Researcher: The target is the sulfurtransferase TusA: MQADAVLDARGLLCPMPIVKLSQKIKTMDSGQVLEVQADDKGAAVDIPAWCQKTGNIYLGSEAGSNYTSYYVKKS

The starting nanobody, numbered sequentially along its chain, is: QLQLVESGGGLVQAGGSMRLSCAASGSYDDVFDGWHRQAPGKQRELVAAIAPGWIRYDDSVKGRFTISRDNTKNTVYLQMNSLKVEDTAVYYCARWVPDGDKIYEYWGQGTQVTVSS

In silico complex, binder last:
Amino acid sequence: MQADAVLDARGLLCPMPIVKLSQKIKTMDSGQVLEVQADDKGAAVDIPAWCQKTGNIYLGSEAGSNYTSYYVKKS
Amino acid sequence: QLQLVESGGGLVQAGGSMRLSCAASGSYDDVFDGWHRQAPGKQRELVAAIAPGWIRYDDSVKGRFTISRDNTKNTVYLQMNSLKVEDTAVYYCARWVPDGDKIYEYWGQGTQVTVSS
Repeated sequence: MQADAVLDARGLLCPMPIVKLSQKIKTMDSGQVLEVQADDKGAAVDIPAWCQKTGNIYLGSEAGSNYTSYYVKKS
Repeated sequence: QLQLVESGGGLVQAGGSMRLSCAASGSYDDVFDGWHRQAPGKQRELVAAIAPGWIRYDDSVKGRFTISRDNTKNTVYLQMNSLKVEDTAVYYCARWVPDGDKIYEYWGQGTQVTVSS
């Protein structure tokens, strides 16, 4: 899946991946897609939940070798 | 400069309860607060985190611990029930403050929690 920006959150402890996601999405325009790269196991639950609470759109994920890419569309 | 001050730690028997408090010197909208713990010889691990509309607990403490925040007192609480010997650790409160391109990270000095059988 293509993205307009990439956020590298690999190696970060919870809640840092969500903190960085919330910060980065504020810099983006409505409709743009952010790829969040995380290896924290909790991200698979946290990122979709964060999207739901904030009104952003969770598009899905793609597994990599050592991390997962999560795709978020700014509303 | 933001300061975080933990209190409430100490010795407790297994099955008991304890409440930790973390007083902050400032309050910001959009901040993330949390508690981490570190047992001797182990990595620091998340216990719980809280932000507006969002709460996360580590699986090992779900149903036993409750994080809450009182914005009028700038204080974050960790209510710990049904304590186990495995909960013995130094507990640190933390705050993450996003600002522009940066995330400011603040940690308390830690408070020892010891659970005896």

Modeller: All structures and binding effects here are predictions, not measurements, and may be mistaken.

Researcher: The first step is Ile103Val in the binder's CDR3, where isoleucine rests against the target's helical Met16, Val19, Lys20 and Gln23. Does it leave binding unchanged?

Modeller: Yes, predicted binding is about the same. Valine loses target Gln23 but keeps the other three, so the extra carbon seems dispensable. The starting sequence remains the working design.

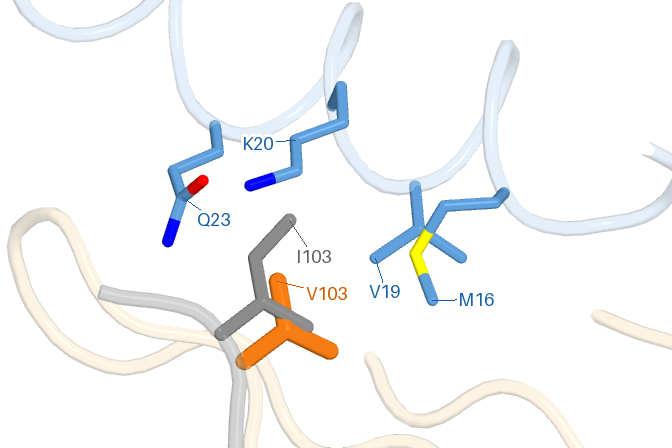
Ile103Val beside target Met16, Val19, Lys20 and Gln23, with the old side chain gray, the new orange and target residues blue. Throughout, dashed lines are the polar contacts of just the one model drawn; some don't hold up in repeat predictions, and the text doesn't count them.

Researcher: Next come Phe32Ile in CDR1 and Ala49Val in CDR2. The phenylalanine covers target Ile18, Val19 and Ser22, and the alanine grazes Pro15. Is the pair deleterious?

Modeller: No, it is predicted to be neutral, and is not kept. Isoleucine meets target Pro15 and Val19, while valine settles against Pro15, possibly offsetting the lost ring.

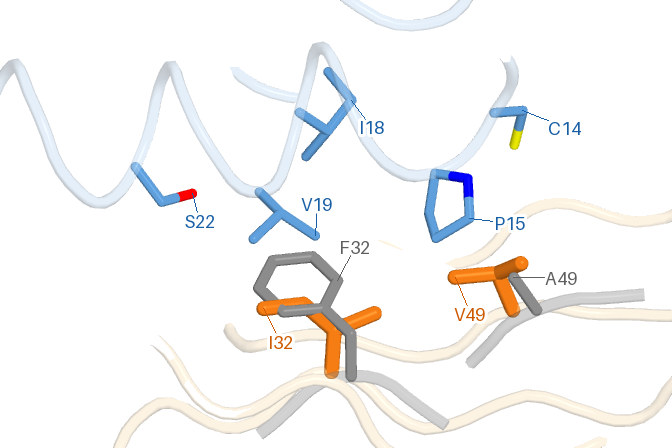
Phe32Ile and Ala49Val with target Cys14, Pro15, Ile18, Val19 and Ser22.

Researcher: In CDR2, Trp54 lies against target Pro15 and Asp46, and binder Arg56 forms a salt bridge with that aspartate. Would Trp54Gln with Arg56Ala likely compromise the hold?

Modeller: Yes, the predicted hold weakens, and no reliable pose emerges. Losing both a broad ring and a charge pair is a plausible cause, though their shares cannot be separated.

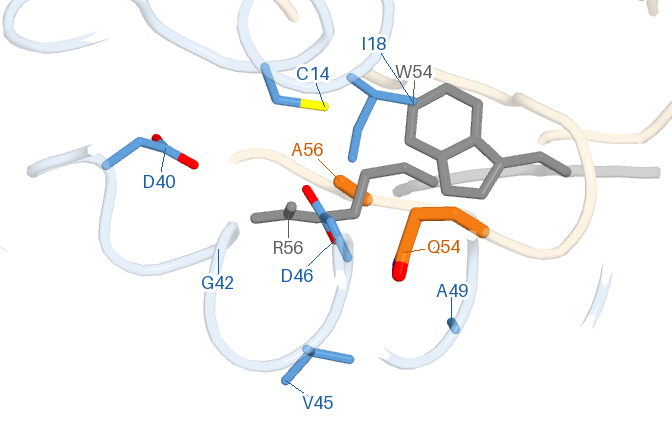
Trp54Gln and Arg56Ala with target residues including Cys14, Ile18 and Asp46.

Researcher: Gly53 in CDR2 only brushes target Lys53. What is the verdict on Gly53Ser: tighter, looser or the same?

Modeller: The same, as modelled. Serine makes equally marginal contact, so its hydroxyl apparently adds little. Glycine stays.

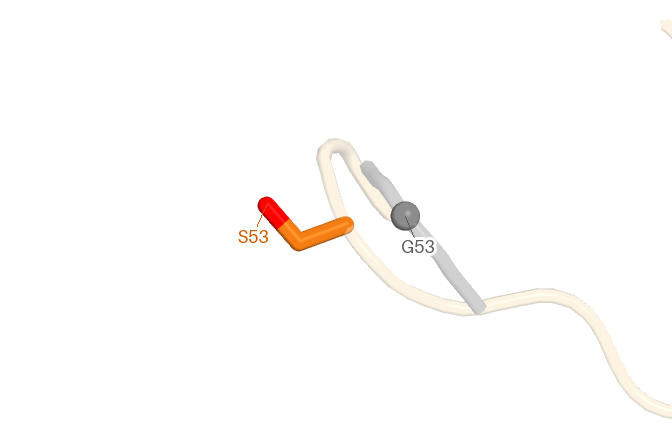
Gly53Ser, with no target residue near enough to draw.

Researcher: Binder Trp54 meets target Pro15 and Asp46, and binder Ile103 meets target Met16, Val19, Lys20 and Gln23. Would one anticipate weaker binding from Trp54Phe with Ile103Val?

Modeller: No, comparable binding is anticipated, and the working design stands. Phenylalanine keeps both partners and adds target Ile18, while valine again gives up Gln23. A smaller aromatic ring seems sufficient at 54.

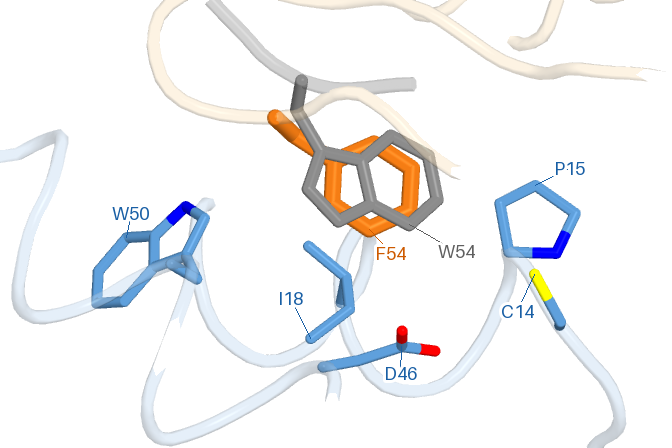
Trp54Phe with target Cys14, Pro15, Ile18, Asp46 and Trp50.

Researcher: In CDR3, Trp96 covers target Pro15, Met16 and Val19, sharing the last two with binder Ile103. Does Trp96Met with Ile103Tyr leave binding unchanged?

Modeller: No, predicted binding goes down, with no dependable pose to inspect. Flexible methionine may cover this nonpolar patch poorly, or tyrosine may crowd it.

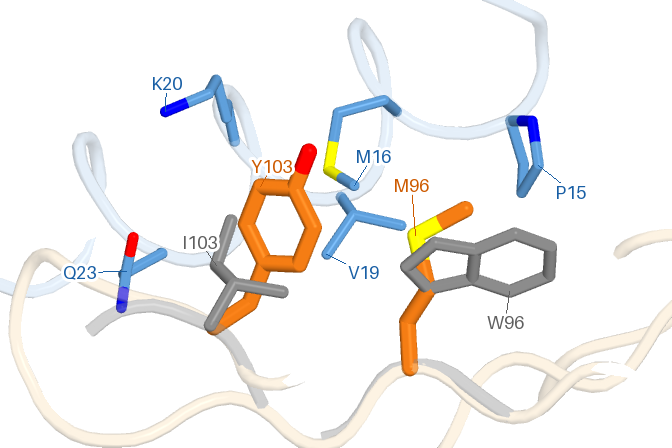
Trp96Met and Ile103Tyr laid onto the earlier design's pose, with target Pro15, Met16, Val19, Lys20 and Gln23.

Researcher: Pro52 in CDR2 has no consistent contact with the target. Is Pro52Asp deleterious?

Modeller: No, it is predicted to be advantageous, and joins the working design. Aspartate just reaches target Thr54, too faint a contact to explain the gain. Removing proline's backbone constraint may help the loop settle.

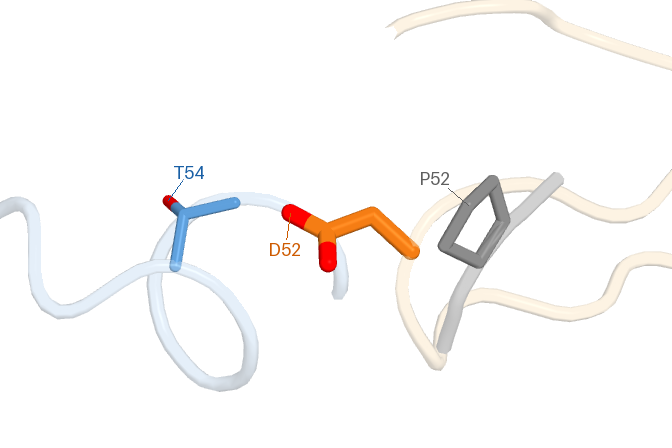
Pro52Asp with target Thr54.

Researcher: Would Phe32His, changing the ring that sits on target Ile18, Val19 and Ser22, likely compromise the hold?

Modeller: Yes, a weaker hold is expected. Histidine keeps the first two contacts and hydrogen-bonds to Ser22. However, binder Trp54 loses contact with target Ala49, and binder Lys102 loses its backbone hydrogen bond to target Gln23. A polar ring may suit this largely nonpolar spot less well.

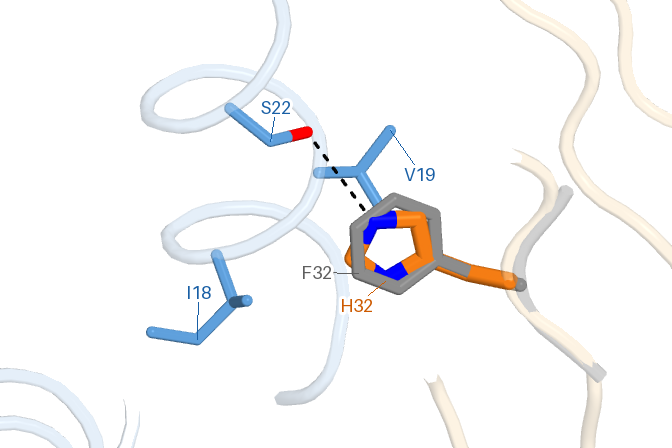
Phe32His with target Ile18, Val19 and Ser22.

Researcher: And the verdict on Phe32Tyr, at that same patch: tighter, looser or the same?

Modeller: Looser, by prediction. Tyrosine also touches target Ile18 and Val19 and hydrogen-bonds to Ser22, and binder Trp54 again parts from target Ala49. With either ring, the new bond may not repay the cost of burying a polar group. Phenylalanine stays.

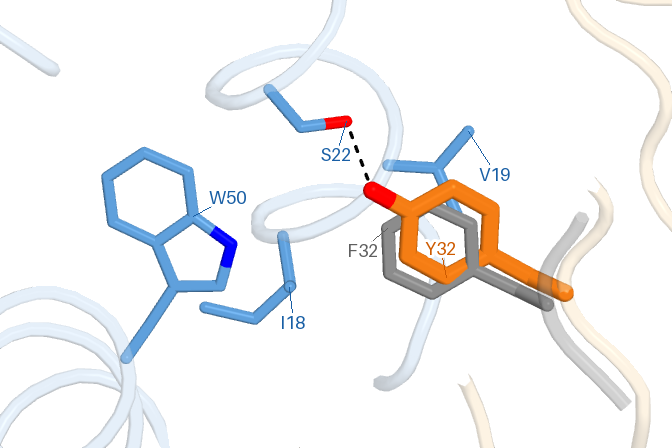
Phe32Tyr with target Ile18, Val19, Ser22 and Trp50.

Researcher: In CDR3, Pro98 touches only target Gln23, while binder Ile103 spans target Met16, Val19, Lys20 and Gln23. Would one anticipate weaker binding from Pro98Leu with Ile103Val?

Modeller: No, one would anticipate better binding, and both enter the working design. Leucine lies across target Val19, Ser22 and Gln23, valine retains just Val19, and binder Asp101 gains a backbone hydrogen bond to target Gln23. Since Ile103Val alone is neutral in the starting design, leucine's wider coverage of the helix is the likelier cause.

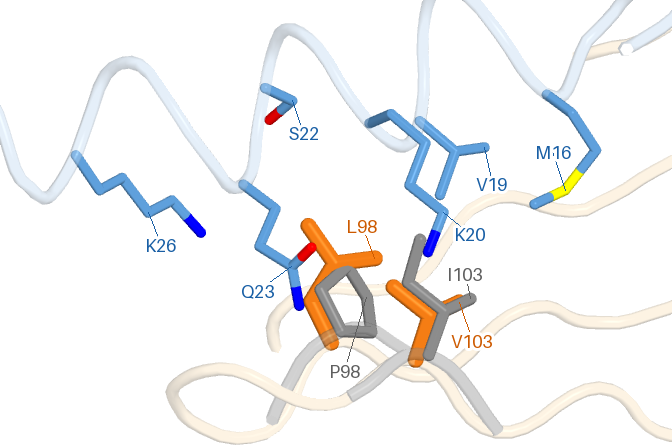
Pro98Leu and Ile103Val with target residues including Val19, Ser22 and Gln23.

Researcher: Asp30 in CDR1 forms a salt bridge with target Lys26, and binder Asp101 has that new backbone bond. Does Asp30Glu with Asp101Glu leave binding unchanged?

Modeller: No, computed binding goes down. Binder Glu30 keeps the bridge and leans on the lysine, but Glu101 only skims target Gln23, and binder Trp96 loses target Val19. The charges are conserved, so the added length may be unsettling the fit.

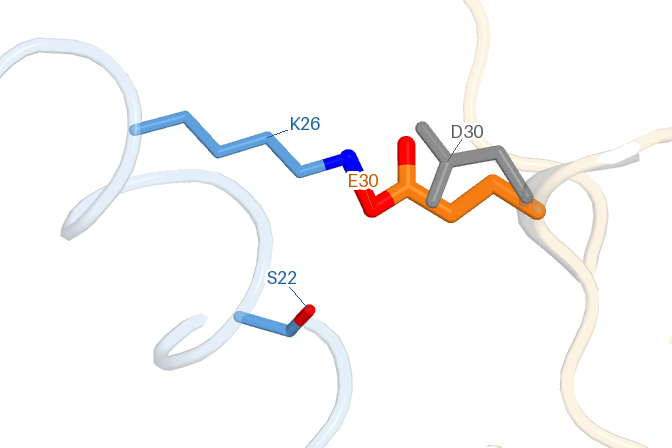
Asp30Glu with target Ser22 and Lys26.

Researcher: Phe32Leu with Asp101Thr changes the ring on target Ile18, Val19 and Ser22, and a residue whose backbone bonds to Gln23. Is this deleterious?

Modeller: Yes, severely so in the prediction, and the binder cannot be placed with confidence. Leucine is nonpolar but lacks the flat ring, and branched threonine might distort CDR3. Either could be responsible.

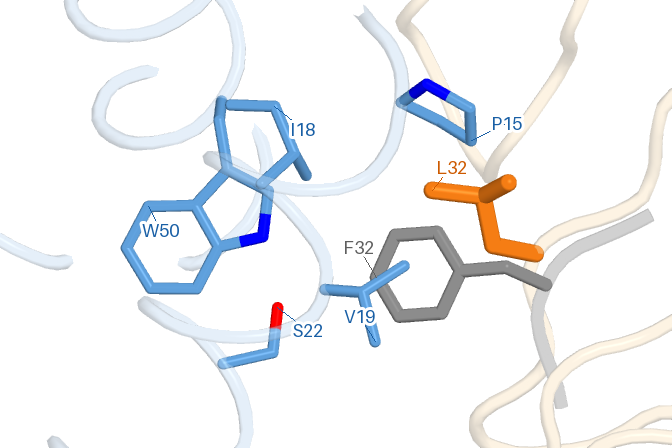
Phe32Leu with target Pro15, Ile18, Val19, Ser22 and Trp50.

Researcher: Binder Asp30 pairs with target Lys26, and binder Leu98 covers target Val19, Ser22 and Gln23. Would Asp30Glu with Leu98Tyr likely compromise the hold?

Modeller: Yes, the predicted hold is far weaker, with no trustworthy pose. Tyrosine may be too bulky against the helix, but Asp30Glu also appears in another weakened variant and cannot be cleared.

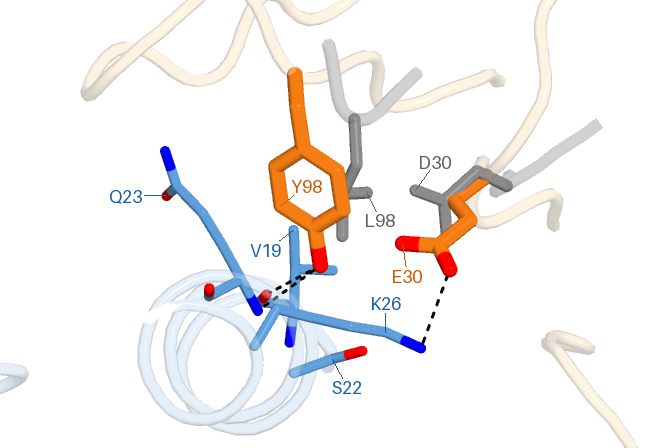
Asp30Glu and Leu98Tyr with target Val19, Ser22, Gln23 and Lys26.

Researcher: Take binder Phe32, on target Ile18, Val19 and Ser22, and binder Asp101, bonded to target Gln23. Is Phe32Asn with Asp101His tighter, looser or the same?

Modeller: Much looser, as computed, and the contacts are too uncertain to read. Small, polar asparagine probably covers the nonpolar patch badly, though histidine may contribute too.

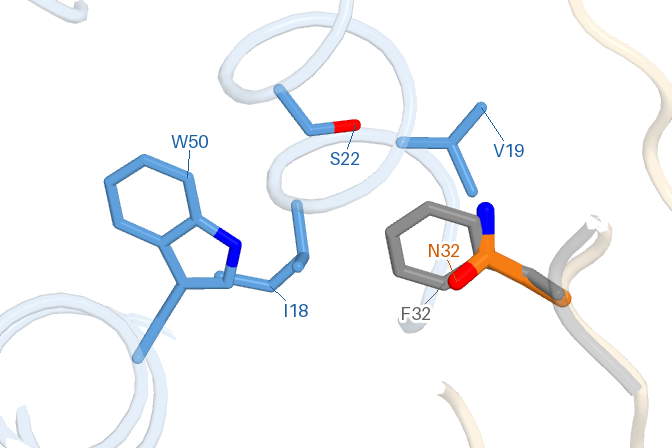
Phe32Asn with target Ile18, Val19, Ser22 and Trp50.

Researcher: Phe32Ile with Val103Trp replaces that same ring and a valine touching target Val19. Would one anticipate weaker binding than for the working design?

Modeller: Yes, far weaker binding is anticipated, without a convincing pose. Phe32Ile is tolerated alongside Ala49Val in the starting design, so it may need that partner, or tryptophan may overfill position 103.

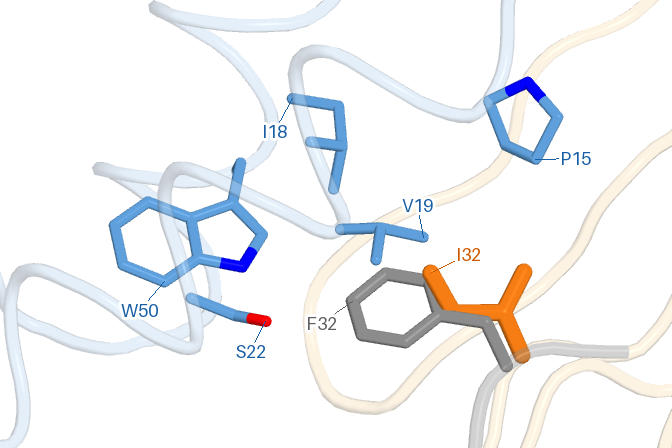
Phe32Ile with target Pro15, Ile18, Val19, Ser22 and Trp50.

Researcher: Ile55 in CDR2 makes no lasting target contact. Does Ile55Gln leave binding unchanged?

Modeller: No, predicted binding goes down. Glutamine makes no lasting contact either, but neighbouring Trp54 loses target Ala49. Isoleucine may support the loop shape that presents the tryptophan.

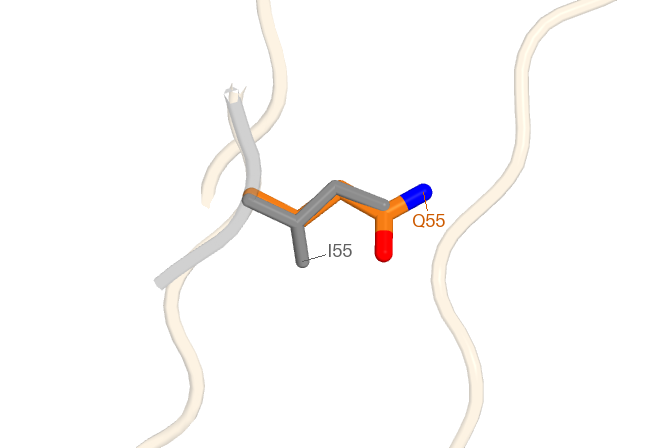
Ile55Gln, with no target residue near enough to draw.

Researcher: Is Trp96Phe deleterious, given that this tryptophan covers target Pro15, Met16 and Val19?

Modeller: Yes, it is predicted to be strongly deleterious. Phenylalanine touches the same residues, so the contacts do not explain the loss. Tryptophan's larger surface may fill the space or brace CDR3 better, which would also fit the weaker variant containing Trp96Met.

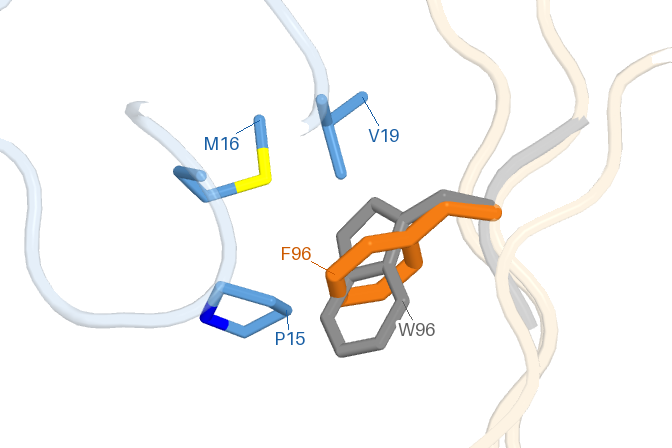
Trp96Phe with target Pro15, Met16 and Val19.

Researcher: In CDR3, Lys102 bonds through its backbone to target Gln23, and binder Val103 rests on target Val19. What is the verdict on Lys102Tyr with Val103Ser: tighter, looser or the same?

Modeller: Looser, as modelled. Tyrosine keeps the backbone bond and serine hydrogen-bonds to target Lys20, but valine's packing is gone and binder Leu98 loses target Ser22. Trading nonpolar contact for a polar one may be the cost, though neither replacement is isolated.

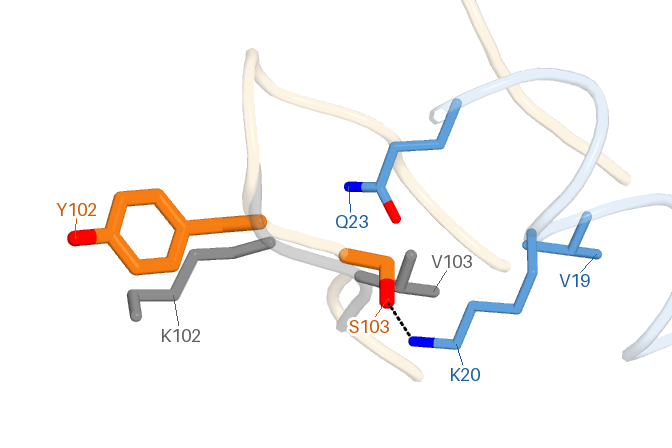
Lys102Tyr and Val103Ser with target Val19, Lys20 and Gln23.

Researcher: Ala51 in CDR2 has no stable target contact, and binder Lys102 has its backbone bond to target Gln23. Would one anticipate weaker binding from Ala51Gly with Lys102Asp?

Modeller: No, one would anticipate far better binding, and both are kept. Glycine has no stable contact either and aspartate preserves the backbone bond, but binder Asp52 now hydrogen-bonds to target Ser22 and Trp50 and presses against Thr54. Glycine may let CDR2 reposition, while an acid may suit a helix bearing target Lys20 and Lys26. The credit cannot be divided.

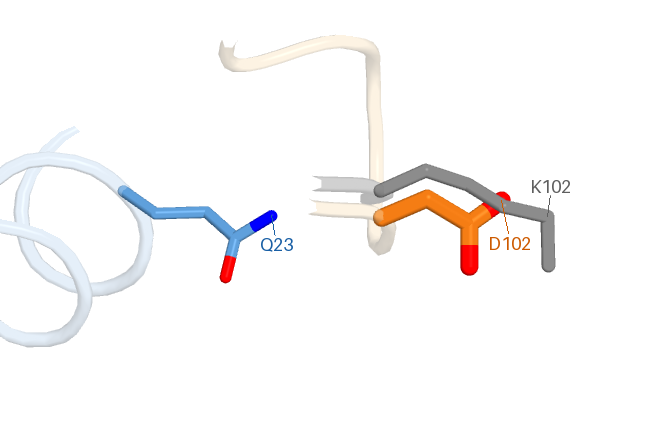
Lys102Asp with target Gln23.

Researcher: Which design is best overall?

Modeller: The one carrying Ala51Gly, Pro52Asp, Pro98Leu, Lys102Asp and Ile103Val. It has a confidently modelled interface and far better predicted binding than the start: QLQLVESGGGLVQAGGSMRLSCAASGSYDDVFDGWHRQAPGKQRELVAAIGDGWIRYDDSVKGRFTISRDNTKNTVYLQMNSLKVEDTAVYYCARWVLDGDDVYEYWGQGTQVTVSS

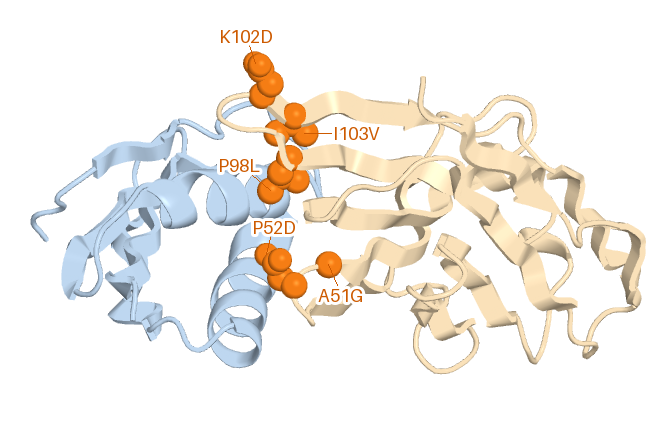
The final complex, with the target pale blue, the binder pale orange and side chains that differ from the start as orange spheres.

Researcher: What does this target want from a binder?

Modeller: The predictions favor nonpolar cover over target Pro15, Met16, Ile18 and Val19. On the binder, that means phenylalanine at 32, tryptophan at 96, an aromatic ring at 54, leucine at 98 and a compact aliphatic side chain at 103.

Around that core, they favor salt bridges from binder Asp30 and Arg56 to target Lys26 and Asp46 respectively, and backbone bonds from binder positions 100 to 102 to target Gln23. They also favor binder Asp52, which reaches target Ser22 and Trp50 once Ala51Gly and Lys102Asp are both present.

They argue against polar rings at binder position 32, a smaller ring at 96 and glutamine at 55. Bulky aromatics at 98 or 103 and replacements of Asp30 or Asp101 also look risky, though that evidence comes only from paired changes.